# Nanobody edits against an Oscillospiraceae N-acetyltransferase

The target was an N-acetyltransferase from Oscillospiraceae, possibly a single domain of it.

Target sequence: MQIREYQPQDLEKTAALWLTSTIKAHPFIPEEYWLRAYREVYHRWLPGAVTLLADVDGEIEGFLSFTAPGEIGALFAGPSCQGKGHGTALLNAAKERFAHLKLSVYAENTRAVGFYEKNGFSLQEERIDEATDQREFVMSWHR

Starting nanobody, numbered sequentially: DVQLQASGGGSVQAGGSLRLSCVASQNTIPEDFVGWYRQVPGSQRERVALIVPPYKVYAGSVEGRFTISRDNAKNSIYLQMNNLKPEDSAVYYCRAWDENSYWGQGTQVTVSS

Folding the sequences together gives this model.
């Protein structure tokens, strides 16, 4: 496994990985919400982010995107590799890059909340995501 | 504008197989997503299978039994359904999506115990 920088030719696979992963991670949010967001992610959000990829023999098996310095906007592992350390490897690469990391995660995504806690993140704030009416945790990590 | 025509439904015994077909006309099938959904009376439509190239996504209840595929030369979407169970009985709809969502008319699948 190699952590590498996203390149423009990675767009299609990364956007598809985002969509399929976010649907699986969020059964408590109507799938249509994510389907409607796909074109915005493909055409604007993902190209505008700074993204690290978990590359295994030419296959993208996970990614982490920053929307601003130290602000993680997405972190997903591929379908067959959850629990295999790809998420931890991506987070460790983020920790090498910034002394402070911040993210939001839905409270109902208990697997992700537990993953961030295990990796040294702590709760800073709780809020409602107005778009989905779901509780979110704002979590941060400090070197 | 795309018009989708679904077919291949019918009645089978539990453990049987069916293959659903969805043929597009007027225009080519949109490139973003293609999928199959199903609906039981009184319930909302649920996603059975979805292609987001290069990935396929299945409902947990059908994983390992159903296979979605796309044949661009025939402008068609397929759903191969193996090991059918009575719980798979529903009206099945194909869908293709870009900026707009296009639905086929339903095809009934009935699985007897």
């Amino acid at each position: 496994m190699q952590i590498r920088e996203y390149q423009p030719q990675d767009l299609e696979k990364t956007a598809a990985l985002w969509l399929t992963s976010t649907i699986k991670a969020h059964p408590f949010i109507p799938e249509e919400y994510w389907l409607r967001a796909y074109r915005e992610v493909y055409h604007r959000w993902l190209p505008g982010a700074v993204t690290l990829l978990a590359d295994v023999d030419g296959e993208i098996e996970g990614f982490l995107s920053f929307t601003a310095p130290g602000e993680i906007g997405a972190l997903f592992a591929g379908p067959s590799c959850q629990g295999k350390g790809h998420g931890t490897a991506l987070l460790n690469a983020a920790k090498e890059r910034f002394a402070h990391l911040k993210l939001s995660v839905y409270a109902e995504n208990t697997r992700a909340v537990g993953f961030y806690e295990k990796n040294g993140f702590s709760l800073q704030e709780e809020r409602i995501d107005e778009a989905t009416d779901q509780r979110e945790f704002v979590m941060s990590w400090h070197r | 504008d795309v018009q989708l025509q679904a077919s291949g439904g019918g009645s089978v015994q539990a453990g049987g197989s069916l293959r659903l077909s969805c043929v597009a006309s007027q225009n080519t099938i949109p490139e973003d997503f293609v999928g199959w959904y199903r609906q039981v009376p009184g319930s909302q439509r649920e996603r059975v299978a979805l292609i987001v190239p290069p990935y396929k996504v299945y409902a947990g209840s059908v994983e390992g039994r159903f296979t979605i595929s796309r044949d661009n030369a025939k402008n068609s979407i397929y759903l191969q359904m193996n090991n059918l169970k009575p719980e798979d009985s529903a009206v099945y709809y194909c869908r293709a999506w870009d900026e707009n969502s296009y639905w086929g008319q339903g095809t009934q699948v009935t699985v007897s115990s």

Every structure and binding outcome here was computed, and none was measured.

## CDR2 and the target helix from Lys13 to Lys24

The first variant was V52I, in the binder's CDR2, where Val52 rested against target Ala16 and Leu19. Carrying V52I, the binder was predicted to be weaker than the starting sequence, and the edit was dropped. No reliable bound arrangement emerged. Isoleucine adds just one carbon to valine, so the space against this helix may already have been full.

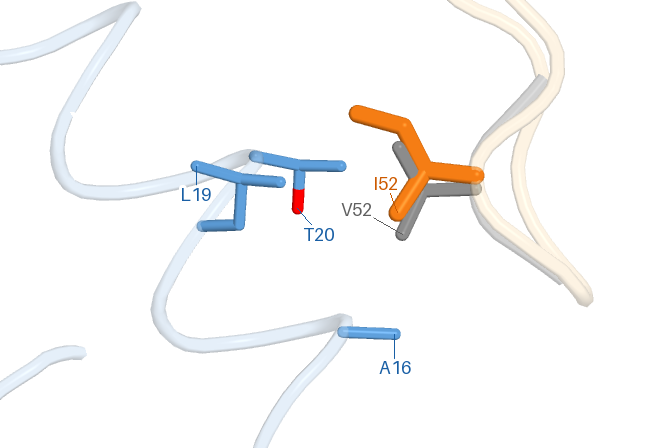
V52I beside target Ala16, Leu19 and Thr20, with the old side chain gray, the new one orange and target residues blue. Throughout, dashed lines are the polar contacts of just the one model drawn; a bond that most other predictions lack is treated as absent in the text.

V57L changed a CDR2 valine that only grazed target Thr20. Introducing it raised predicted binding, and this variant became the parent sequence, the base for further edits. Leu57 lay against target Ile23 and Lys24. Leucine reaches farther than valine, which probably let it cover the isoleucine and the greasy stem of the lysine.

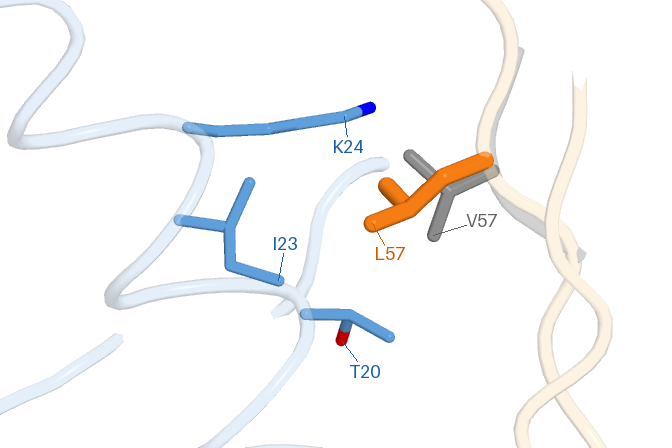
V57L with target Thr20, Ile23 and Lys24.

Y55F removed the hydroxyl from binder Tyr55, a CDR2 residue lying across target Ala16, Leu17 and Thr20. In the modelling, this was a large setback. The variant could not be placed on the target with confidence. Since the ring was retained, the polar tip seemed to matter, although no hydrogen bond from Tyr55 was there to explain it.

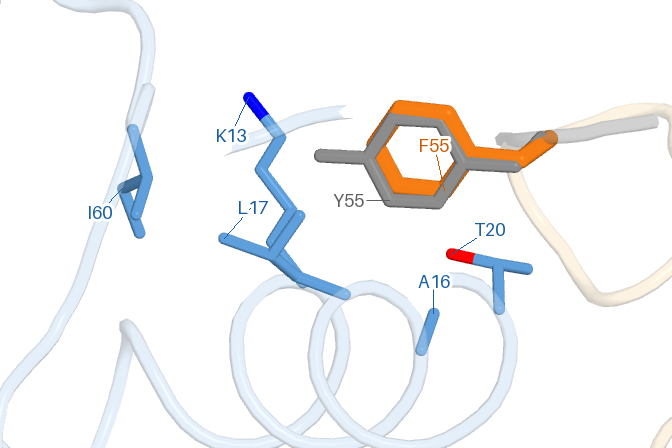
Y55F overlaid on the parent's pose, near target Ala16, Leu17 and Thr20.

P54T replaced the neighboring proline, which had only brushed target Lys13 and Ala16. Computationally, this variant bound less well than the parent sequence. The binder shifted, with Thr54 meeting target Glu12 and Tyr42 and hydrogen bonding to Tyr38. Binder Leu50 picked up target Leu35, while binder Val52 and the Pro53 backbone engaged Tyr38. However, binder Phe33 lost target Leu19 and Tyr38, and Val52 lost Ala16. Proline restricts the backbone, so it may have held the loop in a shape that suited the original hydrophobic contacts.

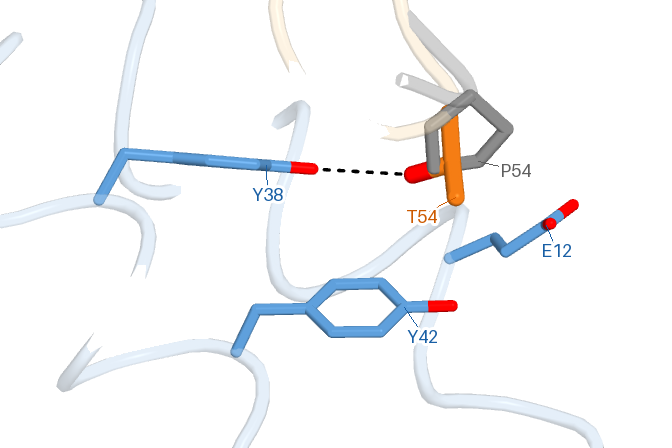
P54T with target Glu12, Tyr38 and Tyr42, the earlier binder overlaid on the variant's pose.

Y55L put an aliphatic side chain where binder Tyr55 met target Ala16, Leu17 and Thr20. As a variant of the parent sequence, it was a far weaker binder in the prediction, with no dependable pose. Leucine is shorter than tyrosine and has no polar end. Together with the phenylalanine result, this suggested that hydrophobicity alone was not enough here.

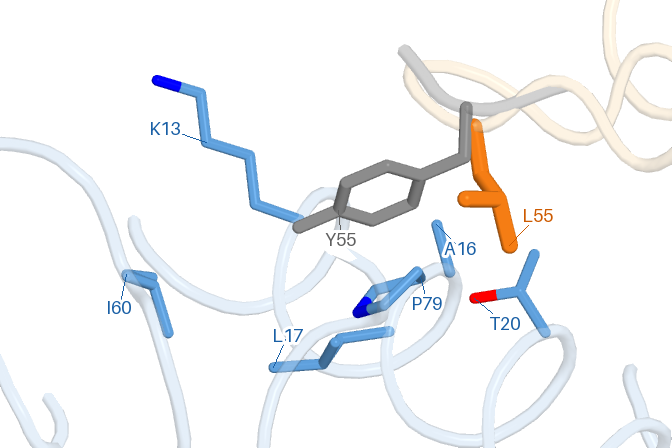
Y55L superimposed on the parent's pose, beside target Ala16, Leu17 and Thr20.

L57T swapped the binder leucine covering target Ile23 and Lys24 for a small polar residue. Set against this variant, the parent sequence was expected to be much the better binder. The model found no convincing placement. Threonine is shaped like the original valine but trades a methyl for a hydroxyl, so it probably gave up both reach and nonpolar surface.

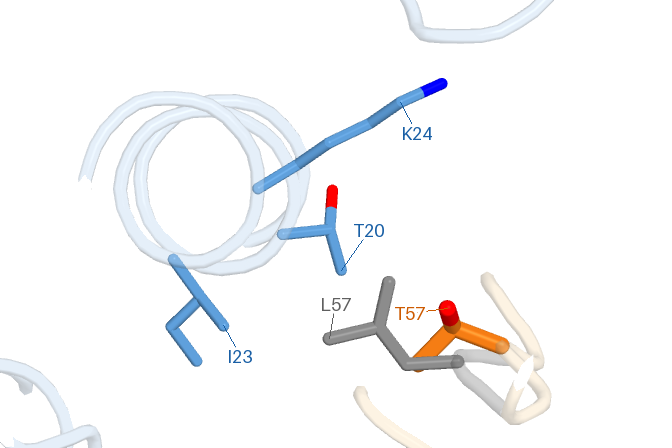
L57T near target Thr20, Ile23 and Lys24.

L57R tried a long, charged side chain in place of the same leucine, over target Ile23 and Lys24. Carrying L57R, the binder was predicted to be far weaker than the parent sequence, and its pose was uncertain. Arginine had the length, but it would have brought a positive charge close to Lys24 and made a poor partner for Ile23.

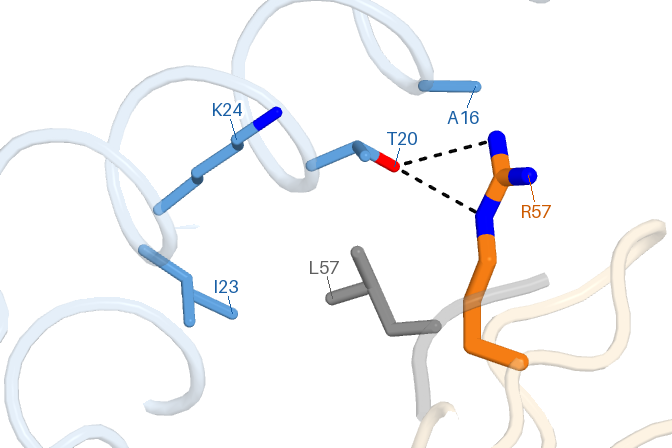
L57R with target Ala16, Thr20, Ile23 and Lys24.

L57F offered an aromatic ring to target Ile23 and Lys24 instead of the leucine. Introducing it sharply lowered predicted binding and left no trustworthy complex. Phenylalanine is hydrophobic too, but its broad, rigid ring may not have fitted. The site appeared to select for size and shape as well as greasiness, and Leu57 stayed.

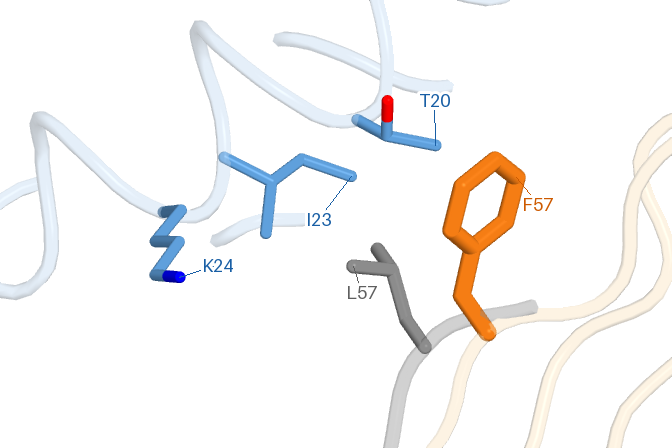
L57F against target Thr20, Ile23 and Lys24.

## Around the interface in CDR1, CDR2 and CDR3

I29L altered a binder CDR1 residue that had no consistent contact with the target. The computed verdict was an improvement, and the parent sequence now became V57L+I29L. Leu29 made no lasting contact either, but nearby binder Asp32 gained packing against target Arg39. Moving the side chain's branch point may have helped CDR1 settle, though the contacts alone did not establish a cause.

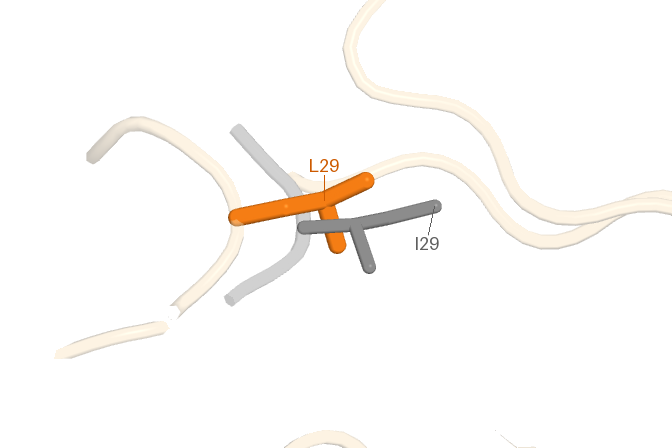
I29L, with no target residue near enough to be drawn.

Y55N placed a short amide where binder Tyr55 covered target Ala16, Leu17 and Thr20. Computationally, it bound far less well than the parent sequence, and no credible pose was found. Polarity by itself was apparently insufficient, perhaps because asparagine was too short to cover the helix or reach a hydrogen bonding partner.

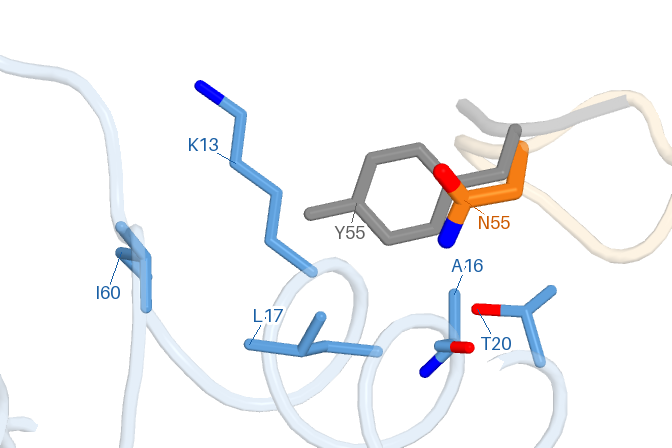
Y55N laid over the parent's pose, with target Ala16, Leu17 and Thr20.

D98Y changed a binder CDR3 aspartate that made only glancing contact with target Arg39. As a variant of the parent sequence, it was predicted to be a weaker binder. Tyr98 engaged Arg39 no more closely. Meanwhile, binder Asp32 lost its packing on target Tyr38 and Arg39, and binder Pro54 came away from target Lys13. The ring seemed to unsettle other contacts while adding nothing useful.

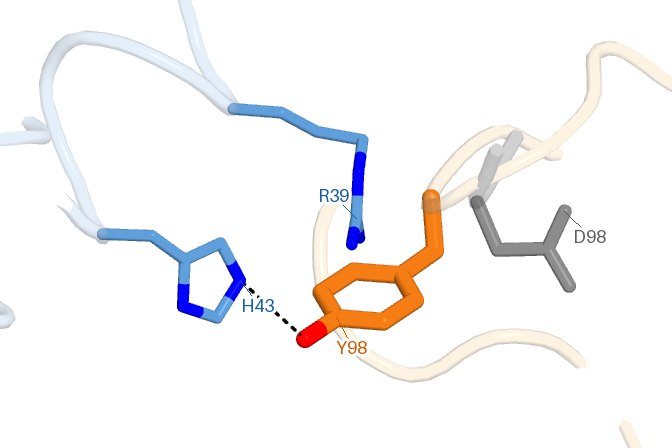
D98Y near target Arg39 and His43.

Y55Q tried a longer amide in place of the binder tyrosine on target Ala16, Leu17 and Thr20. In the prediction, this variant roughly matched the parent sequence, which was kept unchanged. Gln55 lay against Ala16 and Thr20 and hydrogen bonded to Thr20, but did not retain Leu17. The new bond may have offset the lost packing. Being one carbon longer than asparagine, glutamine apparently shared with tyrosine a useful combination of reach and a polar tip.

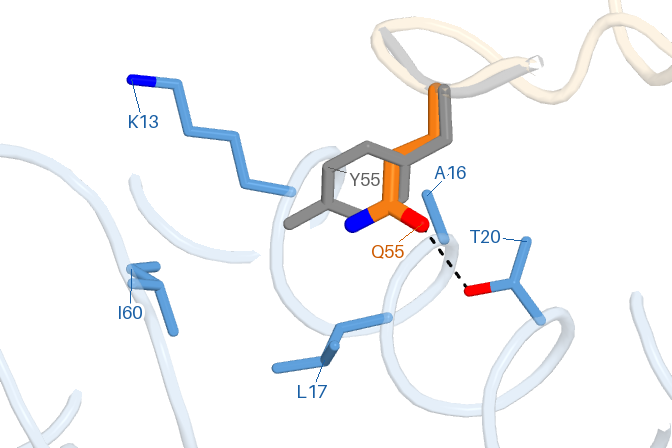
Y55Q beside target Ala16, Leu17 and Thr20.

## The target surface around Leu35, Tyr38 and Arg39

F33S removed the ring of binder Phe33, a CDR1 residue nestled against target Leu19, Leu35 and Tyr38. Carrying F33S, the binder was predicted to be much weaker than the parent sequence, with no well-defined bound pose. A small, polar serine could hardly cover that hydrophobic patch, which suggested that Phe33 was a main anchor.

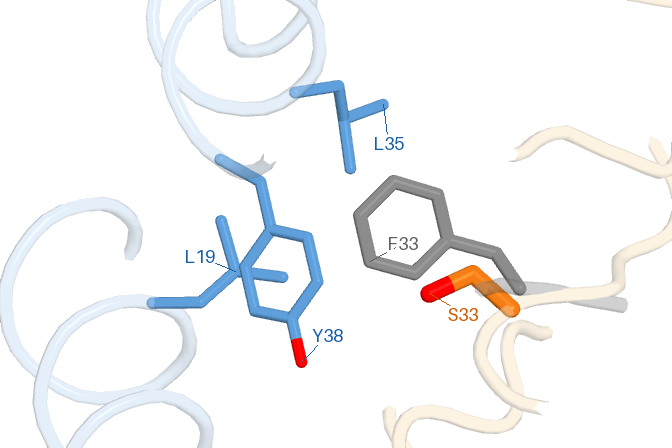
F33S with target Leu19, Leu35 and Tyr38.

D98G removed the side chain of binder Asp98, which had only skimmed target Arg39. Introducing it increased predicted binding, making V57L+I29L+D98G the parent sequence. The Gly98 backbone formed a hydrogen bond with Arg39. Some packing was lost, namely binder Asp32 on target Arg39, binder Pro54 on target Lys13 and binder Trp97 on target Arg36. Glycine permits backbone angles that other residues disfavor, and this probably let CDR3 turn a carbonyl toward the arginine.

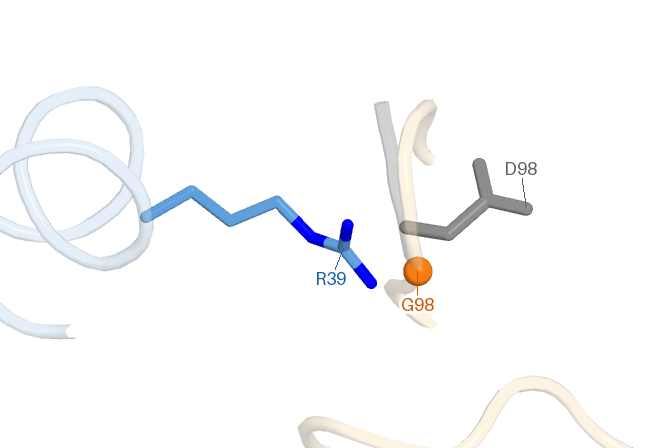
D98G next to target Arg39.

F33Y added a hydroxyl to the binder ring sitting on target Leu19, Leu35 and Tyr38. The modelled result was a setback. Tyr33 kept all of those partners and also hydrogen bonded to the backbone of Leu35, so the contacts did not explain the decline. One possibility was that stripping water from the hydroxyl in a hydrophobic site cost more than the bond returned.

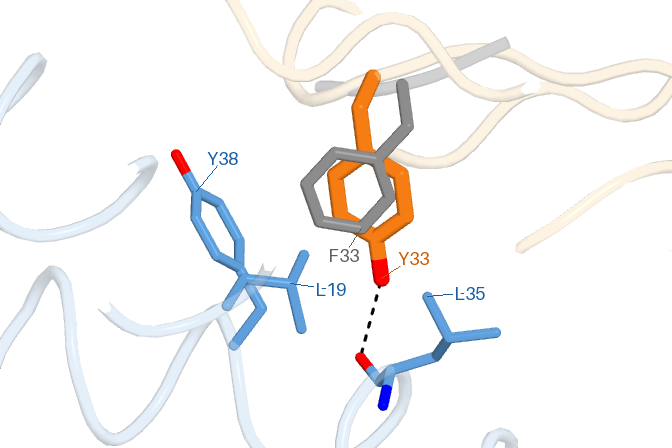
F33Y among target Leu19, Leu35 and Tyr38.

F33I offered the same target patch of Leu19, Leu35 and Tyr38 a branched aliphatic residue instead of phenylalanine. Computationally, the variant bound less well than the parent sequence. Ile33 held Leu19 and Tyr38 but missed Leu35. Binder Glu31, Val52 and Pro54 picked up target Tyr42, Tyr38 and Glu12, respectively, while binder Asp32 lost target Tyr38 and binder Leu57 lost target Thr20. Isoleucine was probably too small to span the patch, and the contacts gained elsewhere did not compensate.

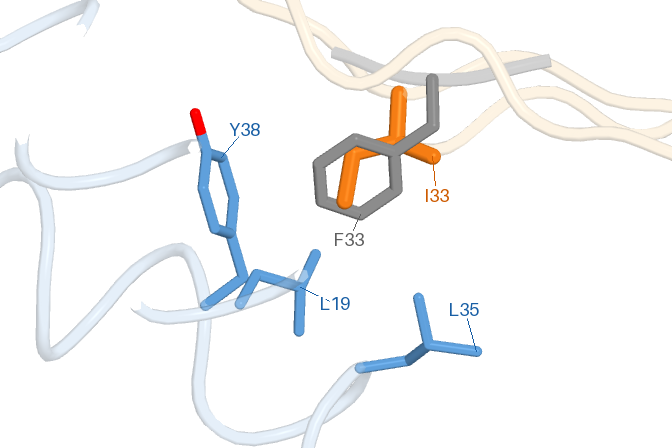
F33I facing target Leu19, Leu35 and Tyr38.

G98K put a long side chain on binder Gly98, whose backbone was hydrogen bonded to target Arg39. As a variant of the parent sequence, it was computed to be a weaker binder and was not kept. Lys98 made only marginal contact with Arg39, and the backbone bond disappeared. Binder Glu99 gained packing on Arg39, while binder Leu57 lost target Thr20. Lysine likely restricted the backbone again, and its positive charge was an unpromising neighbor for an arginine.

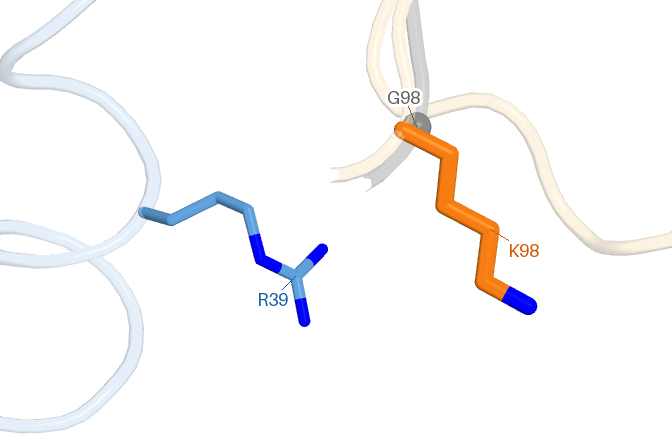
G98K alongside target Arg39.

## The interface as a whole

The best design was I29L+V57L+D98G. It was predicted to bind far better than the starting nanobody, with a confidently modelled interface.

Final sequence: DVQLQASGGGSVQAGGSLRLSCVASQNTLPEDFVGWYRQVPGSQRERVALIVPPYKLYAGSVEGRFTISRDNAKNSIYLQMNNLKPEDSAVYYCRAWGENSYWGQGTQVTVSS

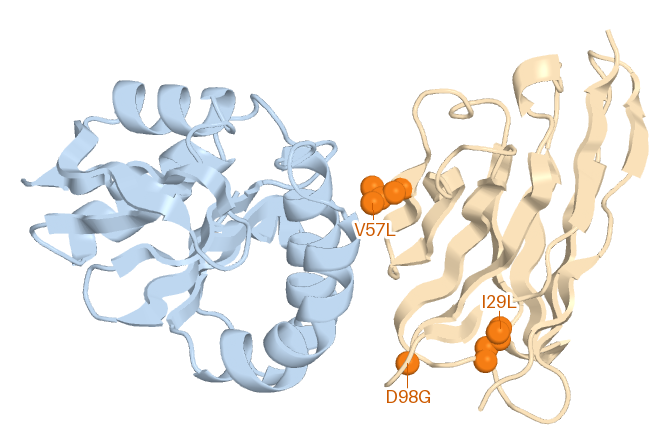
The whole final complex, with the target pale blue, the binder pale orange and the side chains that differ from the start as orange spheres.

The predictions favored closely fitted hydrophobic side chains on the target's helices. Binder position 33 did best as phenylalanine, spanning target Leu19, Leu35 and Tyr38. Position 52 preferred valine to isoleucine against target Ala16, Leu19 and Thr20, and position 57 did best as leucine on target Thr20, Ile23 and Lys24. Position 55 appeared to need both length and a polar end, supplied by tyrosine or about equally well by glutamine.

Polar contacts completed the modelled interface. Binder Asp32 leaned on target Tyr38 and formed a salt bridge with Arg39, which also bonded to the backbone of binder Gly98. Binder framework Arg47 and CDR3 Arg95 paired with target Glu31 and Glu32, respectively. These salt-bridging binder residues were never edited, so their individual worth remained untested. Binder Pro54 and Leu29 were also favored, possibly for their effect on loop shape.

The predictions argued against extra bulk at binder position 52, smaller or hydroxyl-bearing residues at 33, and short, charged or aromatic ones at 57. They also disfavored purely nonpolar or short side chains at 55, and large ones at 98, where glycine gave the best predicted fit to target Arg39.